Student: The target is a salivary secreted peptide from Ditrysia.

Target sequence: MRAFTVLLIACLLSACSAQSHDLSLGQLTYRDIVLYKINEYKYGFPFIVRTSEIEYPEPGQQNFAYISAIYVKDHYTDGNGGYPIVKSGGVGQKFVKLKLKSQRGHGFNFTVTIYGKY

Starting binder: NEELMRKISLAITSIFLIKHIYKFFAGIDDAKGYKEEFDKDKDKLSEEGKEKFYKYYNQYKLNIKIELIKTIITIILIAILL

Co-folded model of the target and the binder:
Amino acid sequence: MRAFTVLLIACLLSACSAQSHDLSLGQLTYRDIVLYKINEYKYGFPFIVRTSEIEYPEPGQQNFAYISAIYVKDHYTDGNGGYPIVKSGGVGQKFVKLKLKSQRGHGFNFTVTIYGKY
Amino acid sequence: NEELMRKISLAITSIFLIKHIYKFFAGIDDAKGYKEEFDKDKDKLSEEGKEKFYKYYNQYKLNIKIELIKTIITIILIAILL
């Protein structure tokens, strides 16, 4: 029996598949501008789920532009990136609330870009 | 030495088994939490927002199935090494 071959198979099986957990809401329209852009990063801890909440407009601020598109870019490509959650608002609204949630034991690295026009 | 390689391979493959079992159960917990977050807020979401939730909820479920399959295959690999 070739124990080395079995070990190689086990290693390959354990390797992650390529995955990225981007989120796209709406579509860019003619002459949209970037209303808001933010990077959200958290490092991982064993057995812990990490979260960040994103509000646009930020609390205490007002926004008069309608949101045309929201793009969340997951910078992880190995399947260990987090997942975005839409909490409220979004395209066609003047506000959005998002939550970024890691997989247990991992962090995340997202860029959130919000487009729209006045 | 073939016997030493077999023992080393068995030890490393057993560590992978533990990893796959952990990821399977952690995945179930994570999917449940993701669904609970959606259920709290679904009345506030557009149809596009709900569609994106189901996309990722299905991804969680797929990943759980993948980890189950990896666990089963790793058990078979351990049996071959024994």
């Amino acid at each position: 029996m070739r124990a080395f071959t079995v070990l190689l198979i086990a290693c390959l099986l354990s390797a992650c598949s390529a995955q990225s957990h981007d989120l796209s809401l709406g579509q860019l329209t003619y002459r949209d501008i970037v209303l808001y852009k933010i990077n959200e990063y958290k490092y991982g801890f064993p057995f812990i789920v990490r979260t960040s909440e994103i509000e646009y407009p930020e609390p205490g601020q007002q926004n008069f532009a309608y949101i045309s598109a929201i793009y969340v870019k997951d910078h992880y490509t190995d399947g260990n990136g987090g997942y975005p959650i839409v909490k409220s608002g979004g395209v066609g609204q003047k506000f959005v609330k998002l939550k970024l949630k890691s997989q247990r034991g991992h962090g995340f690295n997202f860029t959130v870009t919000i487009y729209g026009k006045y | 030495n073939e016997e030493l390689m077999r023992k080393i391979s068995l030890a490393i493959t057993s560590i992978f088994l533990i990893k796959h079992i952990y990821k399977f159960f952690a995945g179930i917990d994570d999917a449940k939490g993701y669904k609970e977050e959606f259920d709290k807020d679904k009345d506030k979401l557009s149809e596009e927002g709900k569609e994106k939730f189901y996309k990722y909820y299905n991804q969680y479920k797929l990943n759980i199935k993948i980890e189950l399959i990896k666990t089963i295959i790793t058990i078979i690999l351990i049996a071959i090494l024994l």

Tutor: All structures and effects here come from comparing computed models of the complex, not from measurement.

Student: What do the binder mutations R6Y and D30Y do together?

Tutor: Predicted binding is about the same, so the starting binder remains the current lead. Position 6 only grazes target Ala3 either way. Asp30 has a salt bridge and a backbone hydrogen bond with target Arg104, which Tyr30 trades for packing against target Tyr83. The binder also shifts, gaining some contacts and losing others.

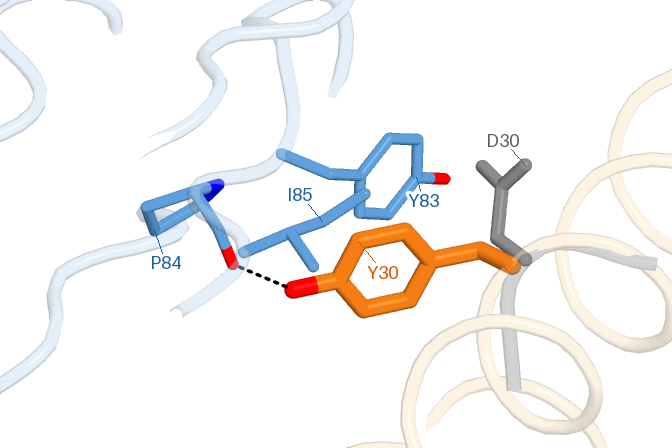
D30Y near target Tyr83, Pro84 and Ile85, with the old binder laid onto the new pose, the old side chain gray, the new one orange and target residues blue. The close-ups each come from a single predicted structure, whose polar contacts are dashed; the description keeps to bonds found in a majority of the models.

Student: What about E48D, in the second helix?

Tutor: It is predicted to be harmless. Glu48 rests against target Leu25 and hydrogen-bonds to the backbone of Gly26. The shorter aspartate hardly reaches them, suggesting that these contacts are dispensable here.

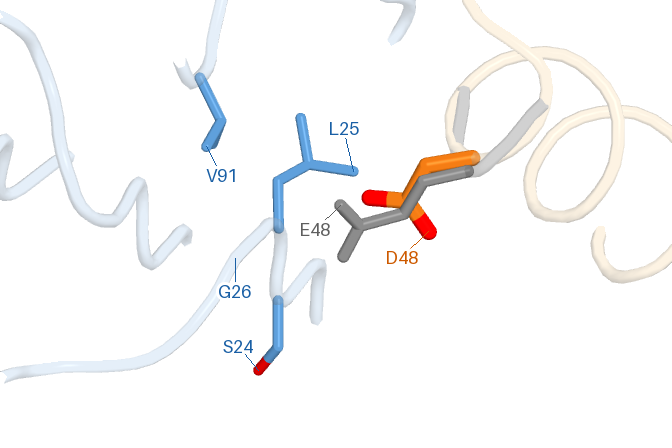
E48D beside target Ser24, Leu25 and Gly26.

Student: And Y56R, further along that helix?

Tutor: Computed binding holds steady. Tyr56 lies against target His21, Tyr83 and Pro84 and hydrogen-bonds to the backbone of His21 and Asp22. Arginine, long and flat-tipped, keeps the His21 and Tyr83 packing and the Asp22 bond, which may be enough.

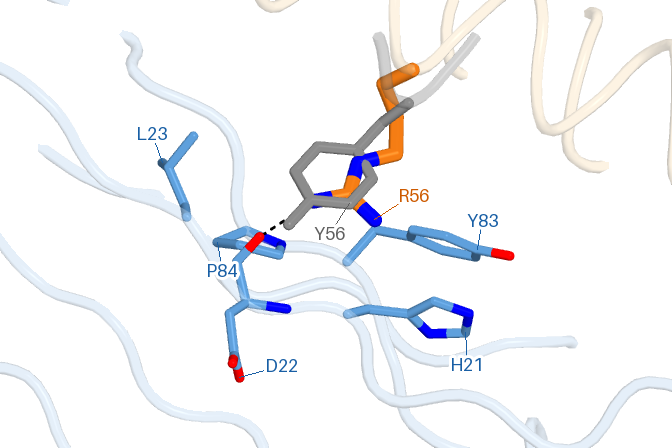
Y56R among target His21, Asp22, Tyr83 and Pro84.

Student: How does Y56E compare?

Tutor: Predicted binding is weaker. This mutant has no reliable placement on the target, so its contacts are unknown. Unlike tyrosine and arginine, glutamate cannot donate a hydrogen bond from its side chain, and it might be repelled by target Asp22.

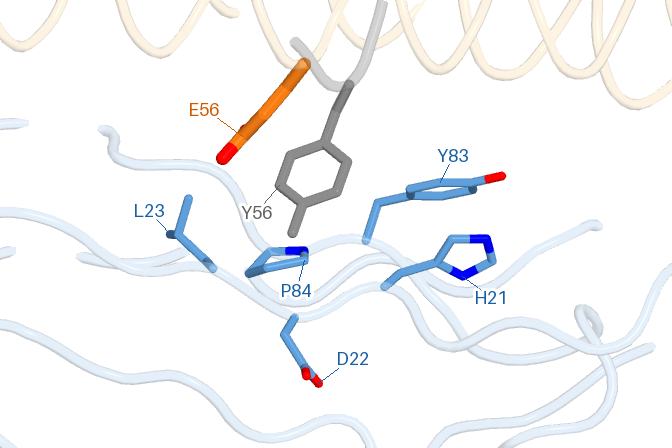
Y56E with target His21, Asp22 and Tyr83.

Student: What happens with Y56K plus I73F?

Tutor: The pair is predicted to destabilize the complex greatly. It replaces both the Tyr56 ring and binder Ile73, which touches target Leu13. No trustworthy pose emerges, and either mutation could be responsible.

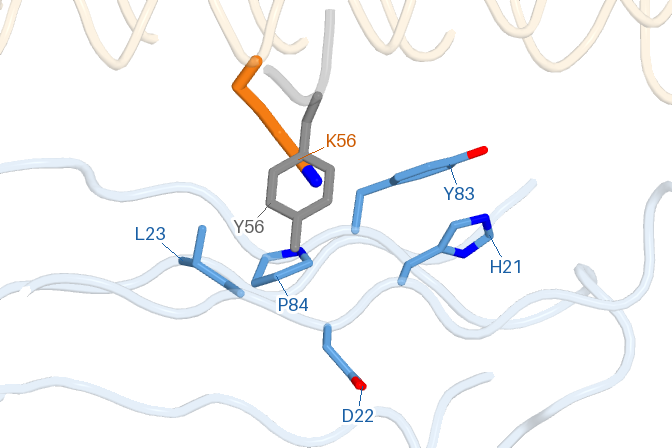
Y56K with target His21, Asp22 and Tyr83.

Student: And Y22W with Y60A?

Tutor: Predicted binding hardly changes. In the first helix, Trp22 keeps the tyrosine's contact with target Phe47 and also reaches Arg104. In the second, Ala60 gives up most of Tyr60's contact with target Tyr83. A gain may offset a loss, or neither may matter much.

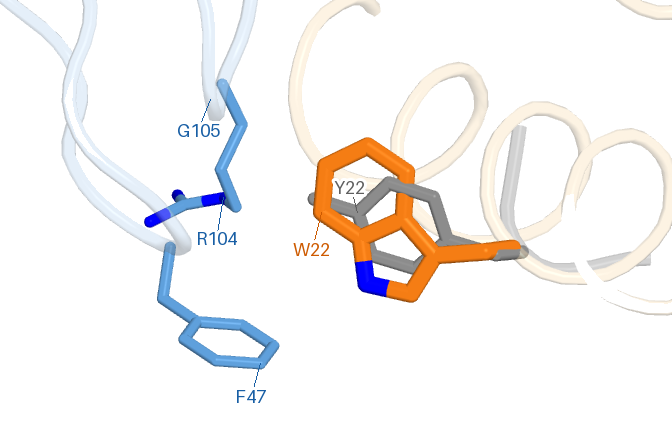
Y22W near target Phe47, Arg104 and Gly105.

Student: What about E37W and Y60W?

Tutor: Computed binding goes down. Glu37, in the first helix, forms salt bridges with target Lys87 and Lys99, which tryptophan cannot make, while Trp60 adds bulk where the lead meets target Tyr83. Either could hurt, but the mutant's pose is too uncertain to tell.

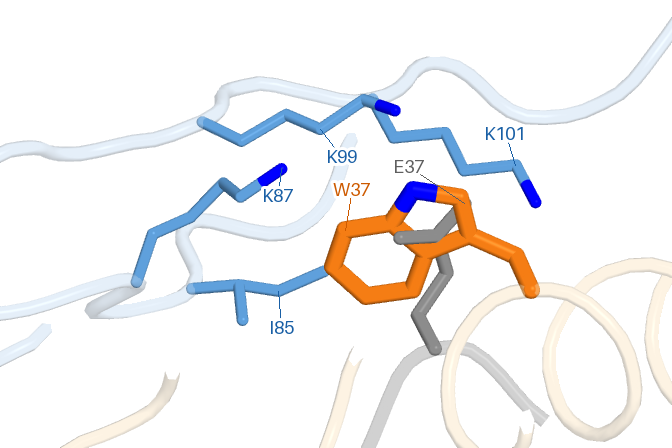
E37W with target Ile85, Lys87, Lys99 and Lys101.

Student: How does I12V fare?

Tutor: It is predicted to be harmless. Valine is smaller but still hydrophobic, and it preserves this first-helix contact with target Leu7.

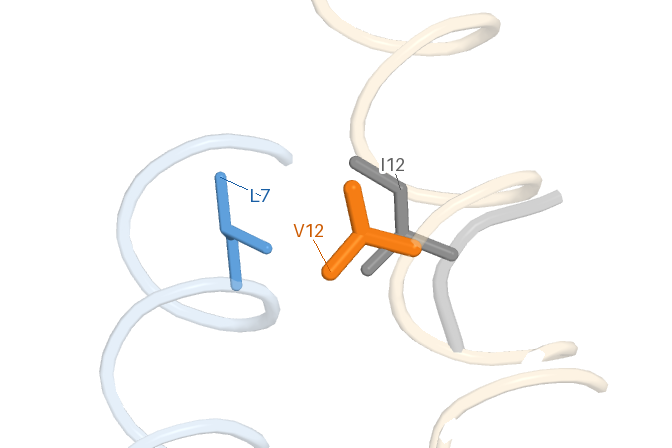
I12V beside target Leu7.

Student: And E48I?

Tutor: Computed binding stays level. Isoleucine loses the hydrogen bond to target Gly26 and only brushes Leu25, and binder Lys52 loses its bond to target Ser24. As with aspartate, position 48 seems tolerant.

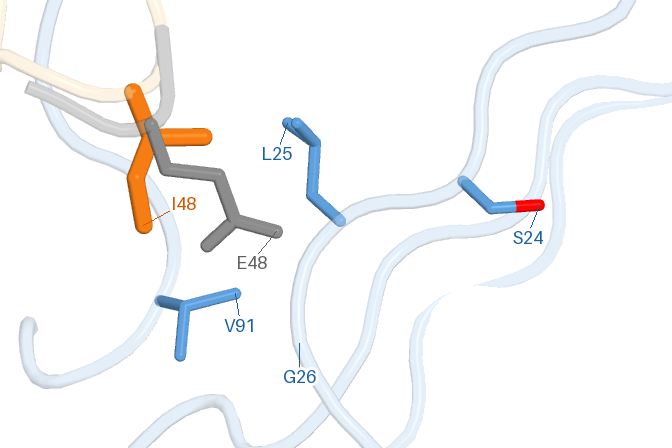
E48I beside target Ser24, Leu25 and Gly26.

Student: What do K44E and L77A do?

Tutor: Together they are predicted to be very harmful. Lys44, in the binder's loop, touches target Ser88, and Leu77, late in the second helix, covers target Val6, Ile9 and Ala10. Reversing the charge or shrinking that hydrophobic cover could explain it, though there is no dependable pose to check.

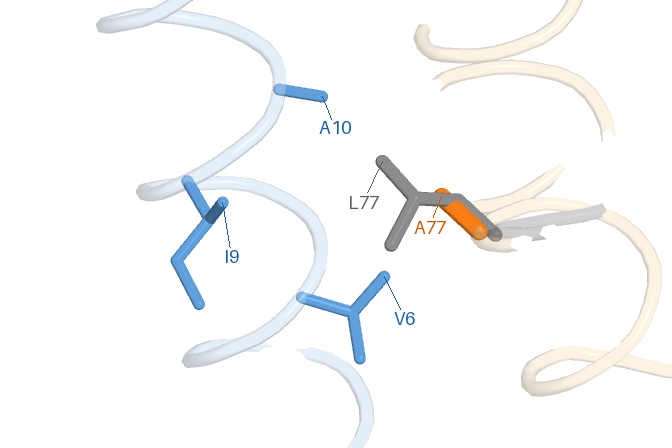
L77A with target Val6, Ile9 and Ala10.

Student: And N63L, midway along the second helix?

Tutor: Predicted binding is essentially unchanged. Asn63 hydrogen-bonds to target Gln19 and Tyr83, whereas leucine merely skims them and Gln103. Those bonds apparently add little.

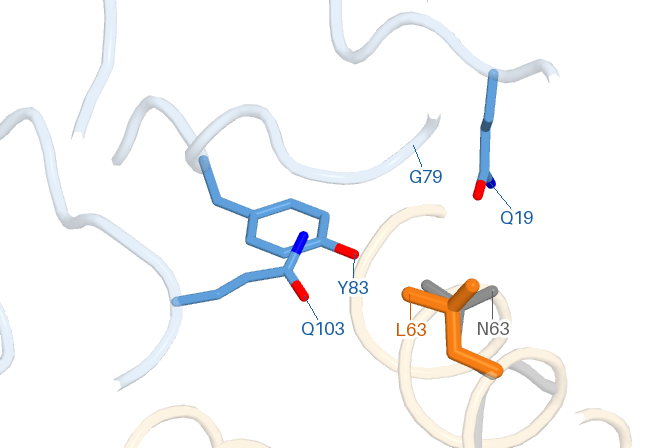
N63L near target Gln19, Tyr83 and Gln103.

Student: What about S9R with G49Y?

Tutor: Predicted binding is much stronger, and this mutant becomes the current lead. Gly49, in the second helix, has no consistent contact, whereas Tyr49 nestles against target Leu23, Leu25, Ile85 and Val86 and hydrogen-bonds to the Val86 backbone. A ring with a hydroxyl seems suited to these hydrophobic strands and their polar backbone. Arg9 loses serine's hydrogen bond to target Ala3 and finds no lasting partner in this model. Tyr49 is the likelier cause, but neither mutation is tested alone.

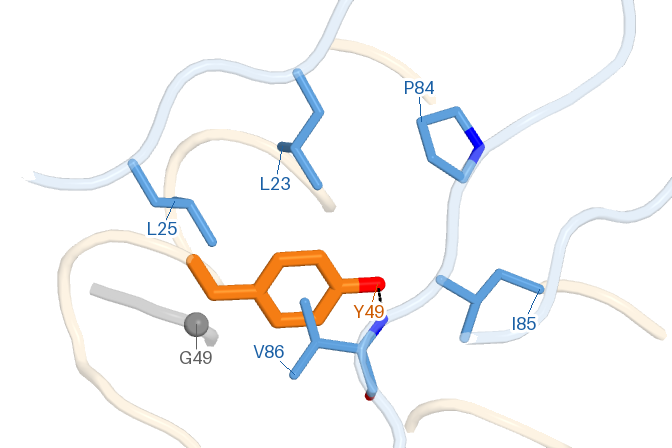
G49Y among target Leu23, Leu25, Ile85 and Val86.

Student: On that lead, what do Y22Q and Y49L do?

Tutor: Computed binding goes down sharply. Gln22 loses the ring's contact with target Phe47. Leu49 still meets target Leu25 and Val86, but gives up Leu23, Ile85 and the hydrogen bond. One or both rings probably matter, though their shares cannot be separated.

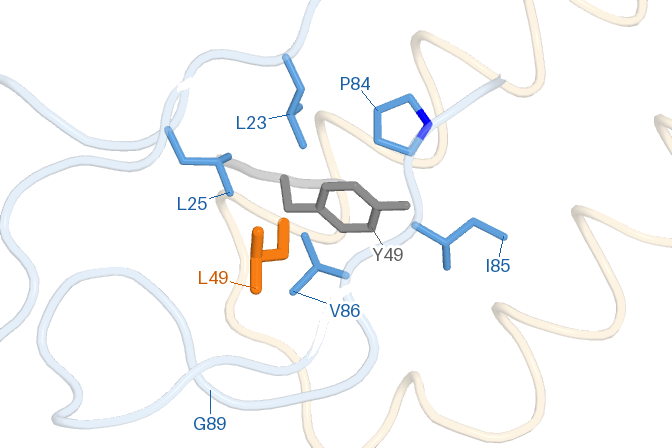
Y49L among target Leu23, Leu25, Ile85 and Val86.

Student: And E37Q plus L77D?

Tutor: They are predicted to destabilize the complex severely. In this lead, Glu37 pairs with target Lys87, Lys99 and Lys101; neutral glutamine loses those salt bridges and leans on Ile85. Leu77 only grazes target Ile9 here, and Asp77 grazes target Phe4 instead, bringing a charge near a hydrophobic helix. The binder shifts too, and either mutation could be to blame.

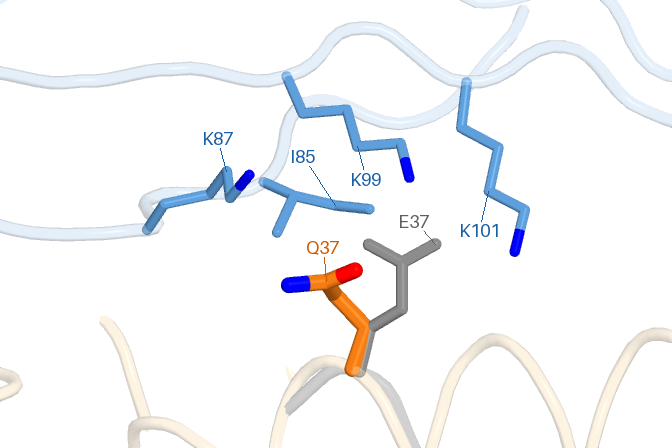
E37Q with target Ile85, Lys87, Lys99 and Lys101.

Student: How does Y60M fare?

Tutor: It is predicted to be helpful, and joins S9R and G49Y in the current lead. Both side chains lie against target Tyr83, so that contact alone does not explain the gain. Flexible methionine may let the binder settle differently: its Tyr22 gains a hydrogen bond to the backbone of target Arg104 and its Glu37 touches target Ile85, although its Asp30 loses the Arg104 salt bridge.

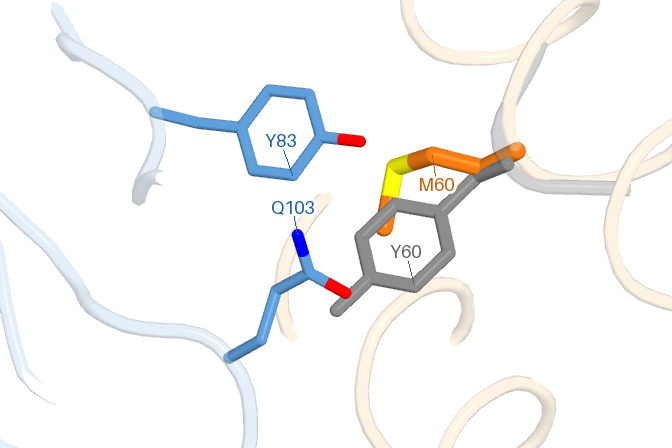
Y60M beside target Tyr83 and Gln103.

Student: What happens with L45F and E48D?

Tutor: This mutant's predicted binding is weaker. Phe45, in the loop, still touches target Val86, and Asp48 keeps the bond to target Gly26 but leaves Leu25. Nearby, binder Asp41 and Lys44 lose target Lys87 and Ser88, respectively. Since E48D alone looks harmless in the starting binder, the bulkier phenylalanine is the likelier cause.

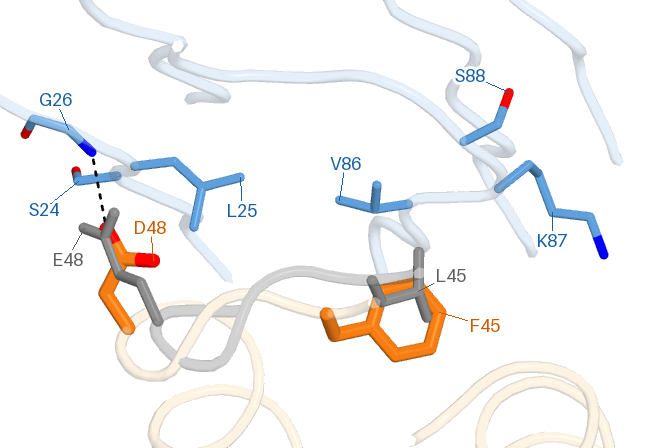
E48D and L45F near target Leu25, Gly26, Val86, Lys87 and Ser88.

Student: And D41N, at the end of the first helix?

Tutor: Computed binding barely moves. Asparagine stays against target Lys87 without aspartate's salt bridge, and binder Glu37 also loses its bridges to target Lys87 and Lys101. Not every charge pair here seems necessary.

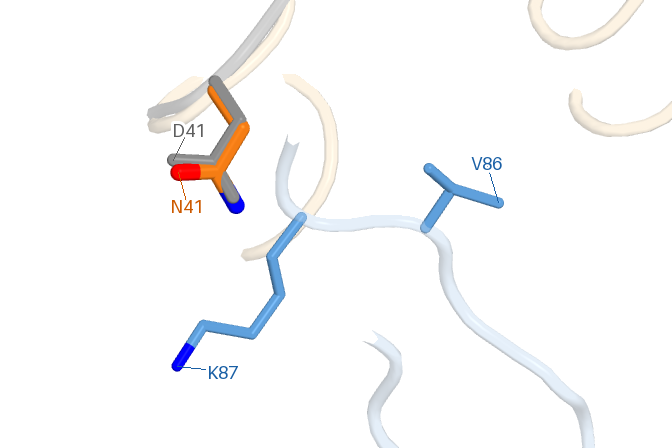
D41N beside target Val86 and Lys87.

Student: What does Y56R do in this lead?

Tutor: Again it is predicted to be harmless, and the lead keeps tyrosine. Arginine retains the packing with target His21 and Tyr83 and the hydrogen bond to the Asp22 backbone, which probably lets it stand in for the ring.

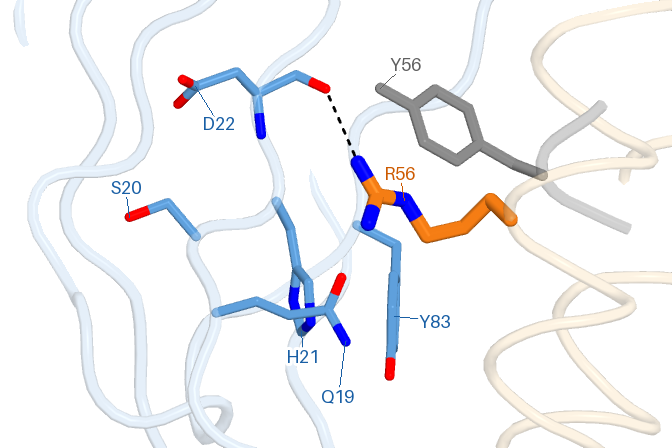
Y56R among target His21, Asp22 and Tyr83.

Student: What about E37D with M60L?

Tutor: The pair is predicted to be harmful. The shorter Asp37 keeps salt bridges with target Lys99 and Lys101 but loses Lys87 and the packing against Lys99. Leu60 touches target Tyr83, as methionine does. Reduced reach or leucine's branched shape could matter, but the contacts do not settle it.

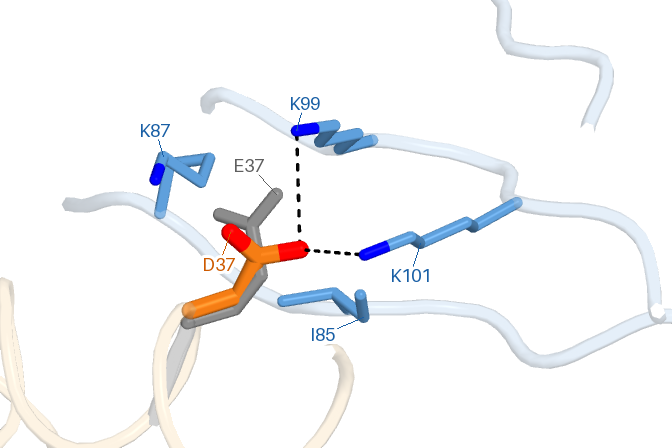
E37D with target Ile85, Lys87, Lys99 and Lys101.

Student: Which design ranks highest overall?

Tutor: The one carrying S9R, G49Y and Y60M. Its predicted binding is much stronger than the starting binder's, and its interface is modelled with confidence.

Final binder: NEELMRKIRLAITSIFLIKHIYKFFAGIDDAKGYKEEFDKDKDKLSEEYKEKFYKYYNQMKLNIKIELIKTIITIILIAILL

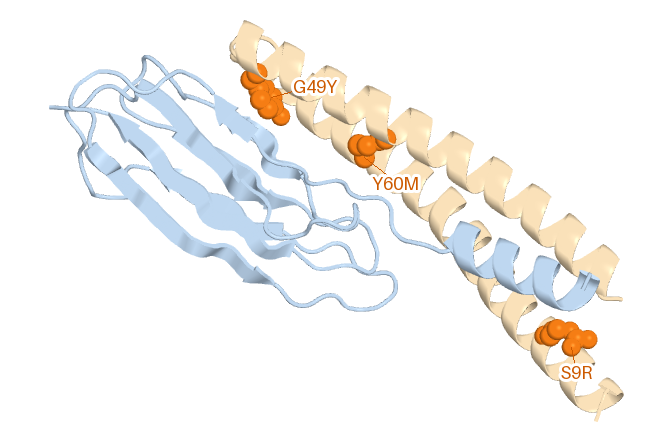
The whole final complex, with the target pale blue, the binder pale orange and the side chains of binder Arg9, Tyr49 and Met60 as orange spheres.

Student: So what does this target want from a binder?

Tutor: The predictions favor tyrosine at binder position 49, against the target's hydrophobic strands, and methionine at 60, beside target Tyr83. They also favor glutamate at 37 facing the target's lysines, an aromatic ring at 22, and tyrosine or arginine at 56 to combine packing with a backbone hydrogen bond. Hydrophobic residues at 12, 16, 73 and 77 line the target's helix, while 41, 48 and 63 tolerate the single substitutions tried.

The clearest thing to avoid is glutamate at 56. Paired mutations, where blame is less certain, also argue against lysine at 56, replacing Glu37, removing the rings at 22 and 49, phenylalanine at 45 or 73, glutamate at 44, and a small or charged residue at 77.